# A nanobody against a bacterial thioesterase domain-containing protein

The surface this nanobody covers is a patch of β-strands and an adjoining loop on a bacterial thioesterase domain-containing protein. The strands expose aliphatic and aromatic side chains among polar ones, and the loop is rich in glycine and glutamate.

Target sequence: MFARDRFAALAGVEIVEAGKGYCTARLVIEERHLNAANVIQGGAIFTLADLAFAVASNSHGQLALAINANISFLRGESTGTLYAVATEVAEPKRIGAYDVLVTAEGGEIVARFTGVVYRKKTRIDAGDTPPAAS

Starting nanobody: EVQLQESGGGLVQAGGSLRLSCAASGRTLQIYTVGWFRQAPGKEREFVAEIKAGRNKTYYADSVKGRFTISRDNAKNTVYLQMNSLKPEDTAVYYCAALLVHKKEYAYWGQGTQVTVSS

Co-folded model of the target and the binder:
């Protein structure tokens, strides 16, 4: 469980559902998330996607450390809820690859995120040690 | 805005197999739970199988469990229904449908493909 991610909690990111290789997270947009142009700050979107990625990538019981993350911001939003859907692209033993799509309420793609992790042999308990942010 | 197109239906004898495809355009199926439903003449549409958004977690109606397999290929933006050991009772129009990951009801439907199983 990633309830101890203090930065994601500060941003207001919540886990909706998680499973092996999978996570859906959400962020309700509030005024504190908006940039000077009154659209959601890219850092908030990144934090949402990154939490979903971390949860999904650490879902196999091994510590997974991010070694790469990339985000493309495709649409600005000012209100409503964003959802990040992390899915596992491949499950090699050492390198895991994940796609995260960030969507608005109606499914419009707000951002695309990709991340890669290195899997260590170290076992983890849910919620005890969150993985390094990408 | 996701658009769904079924294919792979046809006439097959009992005990045979068919694979249905549900190809999507407009949006990636990664963010959708995809389901297969079927409707025989004079009957209500019934659930057949679904595969959850973003993962390979699947559910099946009791009547098809063990015989049908749903799968997802995100690279091809396509969901498949492999139907084995077909019975005349499986005769129906088969529809694929999509449910956006955070919604509660299937909102996007294909046009359907006919499956006819002869005895």
């Amino acid at each position: 469980m990633f309830a101890r991610d203090r930065f994601a909690a500060l941003a207001g990111v919540e886990i909706v559902e998680a499973g092996k290789g999978y996570c859906t997270a959400r962020l309700v947009i509030e005024e504190r998330h908006l940039n000077a142009a009154n659209v959601i700050q890219g850092g908030a979107i990144f934090t949402l996607a990154d939490l979903a990625f971390a949860v999904a990538s650490n879902s196999h019981g091994q510590l997974a450390l991010a070694i790469n993350a990339n985000i493309s911001f495709l649409r600005g939003e000012s209100t409503g809820t964003l959802y990040a859907v992390a899915t596992e692209v491949a499950e090699p033993k050492r390198i895991g690859a994940y796609d995260v799509l960030v969507t608005a309420e109606g499914g419009e793609i707000v951002a695309r995120f990709t991340g890669v992790v290195y899997r260590k042999k170290t076992r983890i308990d849910a919620g005890d040690t969150p993985p390094a942010a990408s | 805005e996701v658009q769904l197109q079924e294919s792979g239906g046809g006439l097959v004898q009992a005990g045979g197999s068919l694979r249905l495809s549900c190809a999507a355009s407009g949006r990636t199926l990664q963010i959708y739970t995809v389901g297969w439903f079927r409707q025989a003449p004079g009957k209500e549409r019934e659930f057949v199988a679904e595969i959850k958004a973003g993962r390979n977690k699947t559910y099946y109606a009791d009547s098809v469990k063990g015989r049908f397999t749903i799968s997802r290929d995100n690279a091809k933006n396509t969901v498949y229904l492999q139907m084995n050991s077909l019975k005349p009772e499986d005769t129906a129009v088969y529809y694929c449908a999509a449910l956006l990951v955070h919604k509660k009801e299937y909102a996007y439907w294909g046009q359907g493909t006919q499956v006819t199983v002869s005895s």

All structures here are computed, and each swap's effect is inferred from modelling, not measured. Numbering runs sequentially along each chain, not by an antibody scheme. Swaps are always in the binder, and each variant is built from and compared with the incumbent, the best design so far.

## 1. T28V+R55N

Binder T28, in CDR1, grazes target L101. Binder R55, in CDR2, forms a salt bridge with target E17 and both hydrogen-bonds to and rests against target Y22. Can you tell me whether binding gets worse or better with T28V+R55N?

Prediction: Much worse, most likely. No reliable pose emerges. Losing the arginine's contacts may be responsible, but this variant alone cannot separate the swaps.

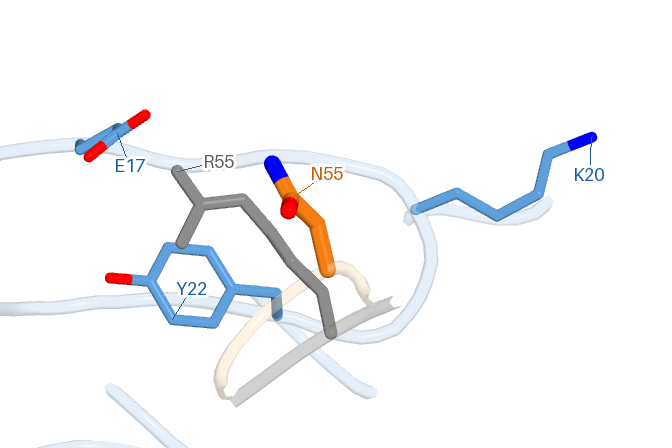
R55N laid onto the earlier pose, with the old side chain gray, the new one orange, and target E17, K20 and Y22 blue. Each close-up shows one of several predicted models, with close polar atoms joined by dashes; a bond that most other predictions lack is treated as absent in the text.

## 2. T28V

Binder T28 has only its glancing contact with target L101. What is the net effect on binding of T28V alone?

Prediction: A net gain. Valine packs against target L101 and I109, although binder R55 loses its hydrogen bond to target Y22. Trading a hydroxyl for a methyl probably suits these nonpolar neighbours, and the result implicates R55N in the previous loss. T28V is carried forward.

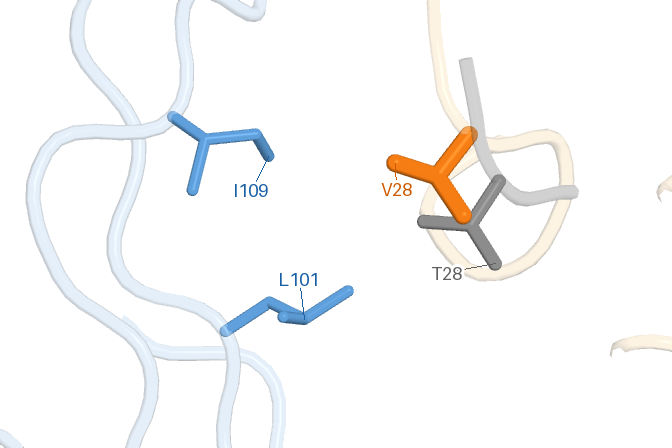
T28V with target L101 and I109.

## 3. A53L

Binder A53, in CDR2, just brushes target Y22. What is your verdict on A53L: tighter, looser, or the same binding?

Prediction: Far looser. The nanobody has no dependable placement, perhaps because leucine needs more room than this position offers.

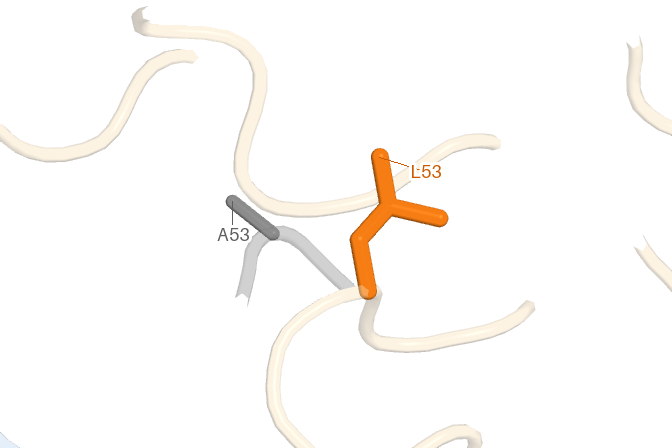
A53L, with no target residue close enough to be drawn.

## 4. A53L+R55K

Binder A53 skims target Y22, while binder R55 lies against that ring and pairs with target E17. True or false: A53L+R55K would cost the nanobody some binding?

Prediction: True, much of it is lost. The pose is again uncertain. A53L is already damaging alone, so this says little about the lysine.

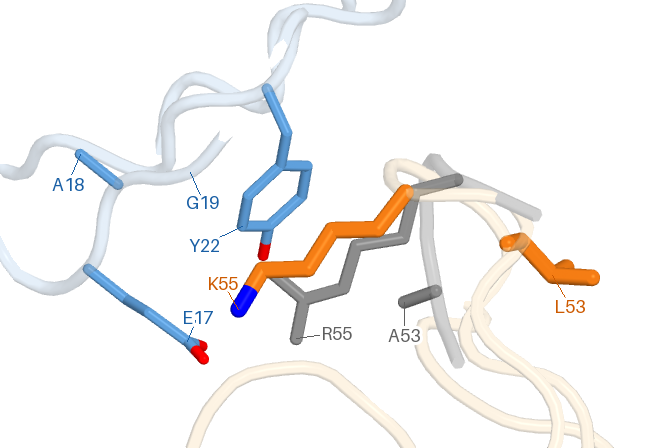
A53L+R55K laid onto the earlier pose, with target E17, A18, G19 and Y22.

## 5. R55K

Binder R55 offers its charge to target E17 and its flank to target Y22. Is the nanobody a worse binder after R55K than the incumbent is?

Prediction: Yes, it binds far worse. No convincing complex forms. Positive charge alone seems insufficient in this background, where arginine's reach and flat guanidinium group may matter.

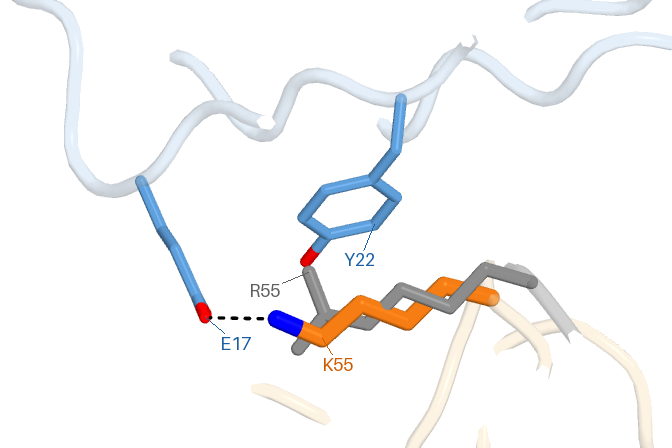
R55K with target E17 and Y22.

## 6. R27Y+G54H

In the incumbent, CDR1 residue R27 lies along target G107 and E108, hydrogen-bonding to the former's backbone and forming a salt bridge with the latter. The backbone of binder G54, in CDR2, hydrogen-bonds to target T87. Does binding get worse or better with R27Y+G54H?

Prediction: Far worse, most likely. The binding mode is unresolved. Tyrosine cannot keep the salt bridge, and histidine may crowd the strand, so either could be at fault.

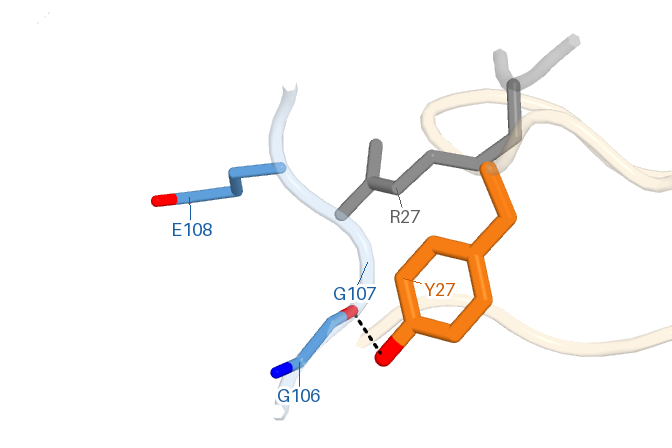
R27Y with target G106, G107 and E108.

## 7. R55K+H102W

Binder R55 contacts target E17 and Y22. Binder H102, in CDR3, sits against target Y83 and E105 and hydrogen-bonds to the E105 backbone. What is the net effect of altering the incumbent to give R55K+H102W?

Prediction: A net gain in binding. W102 keeps the histidine's contacts, while K55 holds no lasting contact. Binder Q30 gains hydrogen bonds to the backbone of target V85 and D99, but binder R27 and V101 stop packing against target E108 and V85, respectively.

Since R55K alone fares so badly, the credit goes to H102W, whose broader ring plausibly covers the same partners more fully. Both swaps are carried forward.

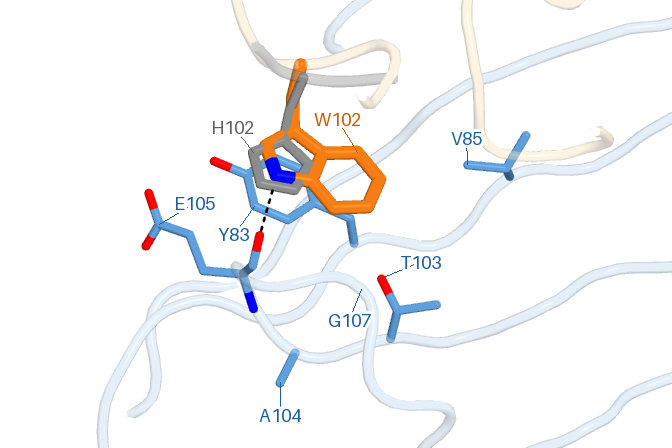
H102W with target Y83, V85, T103, A104, E105 and G107.

## 8. A53L

In the new incumbent, binder A53 lightly touches target Y22, V85 and T87. Your verdict on A53L here: tighter, looser, or the same?

Prediction: Much looser. There is no trustworthy pose in this background either, consistent with a shortage of space against the strands.

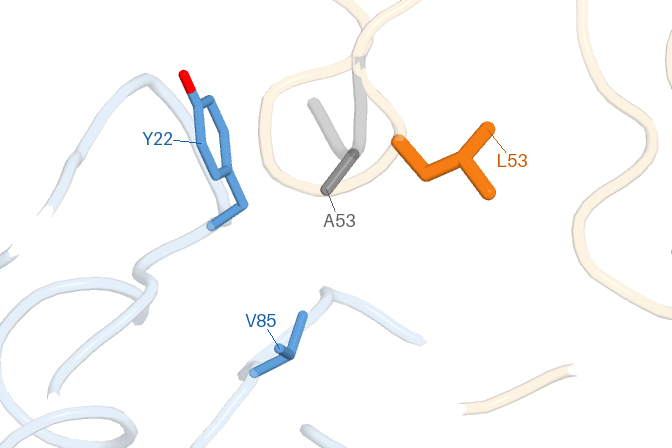
A53L laid onto the earlier pose, with target Y22 and V85.

## 9. K57R

Binder K57, in CDR2, leans on target Y22. True or false: K57R would cost some binding?

Prediction: False; binding stays about the same. Arginine keeps that contact and adds a salt bridge to target E17, while binder R27 gains one to target E108. Exposed charge pairs may barely repay the cost of shedding water. The incumbent keeps K57.

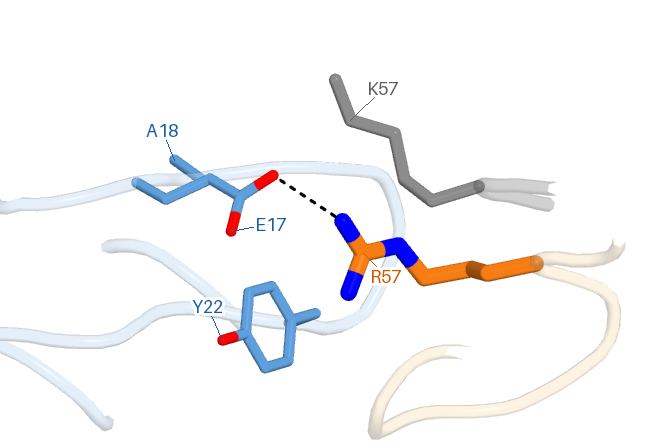
K57R with target E17, A18 and Y22.

## 10. V28L+K103Q

Binder V28 rests on target L101, and binder K103, in CDR3, forms a salt bridge with target E105. Is V28L+K103Q a worse binder than the incumbent?

Prediction: Yes, far worse. The nanobody cannot be placed reliably. Removing the lysine's charge is a plausible cause, though leucine's shape could also contribute.

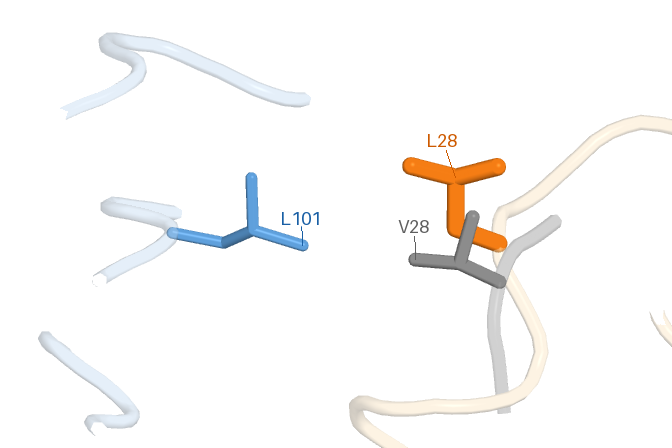
V28L with target L101.

## 11. A53Y+L100V

Binder A53 grazes target Y22, V85 and T87, and binder L100, in CDR3, covers target G106 and G107. Can you say whether binding gets worse or better with A53Y+L100V?

Prediction: Much worse, most likely. No clear pose results. Tyrosine may overfill position 53, and the shorter valine may fall short of the loop, but neither swap is isolated.

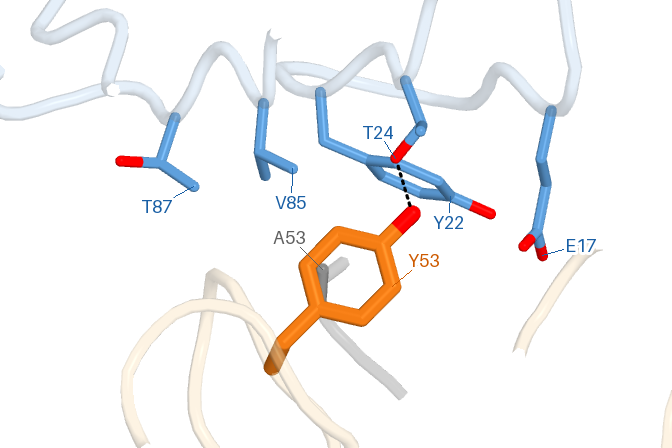
A53Y with target E17, Y22, T24, V85 and T87.

## 12. Q30P

Binder Q30, in CDR1, hydrogen-bonds to target T87 and to the backbone of target V85 and D99, while packing against target T87 and L101. What is the net effect of Q30P?

Prediction: A large net loss in binding. Proline merely brushes target V85 and T87, and the pose shifts. Binder R27 lets go of target G107, although binder V28 and K55 pick up target I109 and Y22, respectively. The likely problem is that proline lacks glutamine's hydrogen-bonding amide and also constrains the backbone.

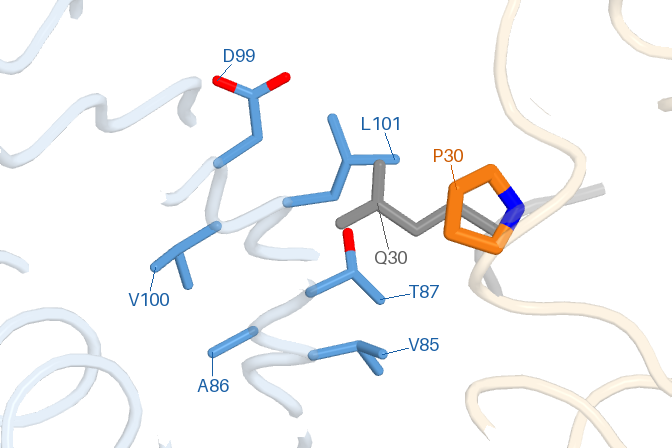
Q30P with target V85, A86, T87, D99, V100 and L101.

## 13. N56G

Binder N56, in CDR2, scarcely reaches target K20. What is the verdict on N56G: tighter, looser, or the same?

Prediction: Far looser. The pose becomes uncertain, which so faint a contact does not explain. Glycine may make the loop too flexible.

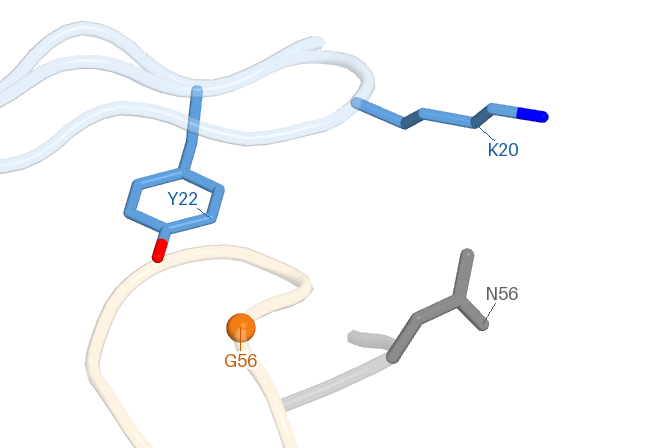
N56G laid onto the earlier pose, with target K20 and Y22.

## 14. R27N

Binder R27 lies against target G107 and hydrogen-bonds to its backbone. True or false: R27N would give up some binding?

Prediction: True, a great deal is lost. Modelling finds no credible arrangement. Asparagine can form hydrogen bonds, but is probably too short to reach the target loop.

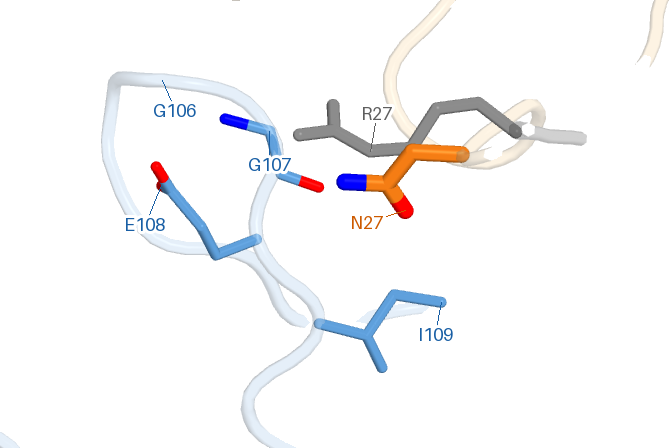
R27N laid onto the earlier pose, with target G106, G107, E108 and I109.

## 15. V28Y

In the incumbent, binder V28 packs against target L101 alone. Is the nanobody a worse binder after V28Y?

Prediction: No, it binds better. Tyrosine contacts both target L101 and I109, probably because its ring spans this nonpolar patch more fully. Size alone is therefore unlikely to explain variant 10. V28Y joins the incumbent.

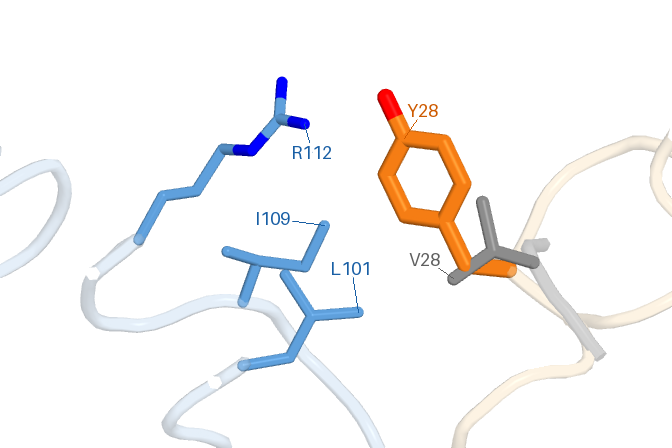
V28Y with target L101, I109 and R112.

## 16. N56G

Binder N56 now has no persistent contact with the target. Does binding get worse or better with N56G?

Prediction: Worse, most likely. Glycine makes no steady contact either, but binder K57 leaves target Y22 and binder K55 gains a salt bridge to target E88. These changes suggest that N56 helps shape CDR2. The incumbent stands.

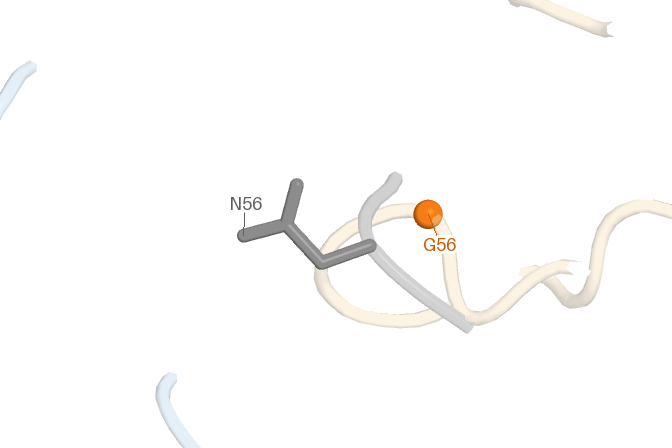
N56G, with the old binder laid onto the new pose and no target residue close enough to be drawn.

## What does this target want from a binder?

The best design is variant 15, which carries T28Y+R55K+H102W relative to the start. It is predicted to bind far better than the starting nanobody, with a confidently modelled interface.

Final sequence: EVQLQESGGGLVQAGGSLRLSCAASGRYLQIYTVGWFRQAPGKEREFVAEIKAGKNKTYYADSVKGRFTISRDNAKNTVYLQMNSLKPEDTAVYYCAALLVWKKEYAYWGQGTQVTVSS

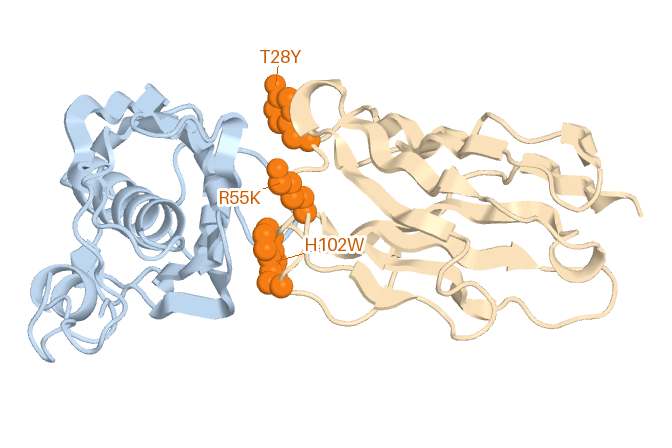
The final complex, with the target pale blue, the binder pale orange, and side chains that differ from the start as orange spheres.

The predictions favor aromatic side chains at two binder positions: tyrosine at 28, over target L101 and I109, and tryptophan at 102, against target Y83 and E105. They also favor keeping binder Q30 for its hydrogen bonds to the strands and the long R27 for the backbone of target G107.

The modelled interface further uses nonpolar binder I31 on the strands, binder L100 on target G106, and positive binder K103 beside target E105, although none is tested alone. Lysine and arginine serve about equally at binder position 57, against target Y22.

The predictions argue against bulk at binder position 53, proline at 30, asparagine at 27 and glycine at 56. They also discourage replacing binder R55 unless W102 is present, and they give no reason to expect that an extra salt bridge alone will tighten binding.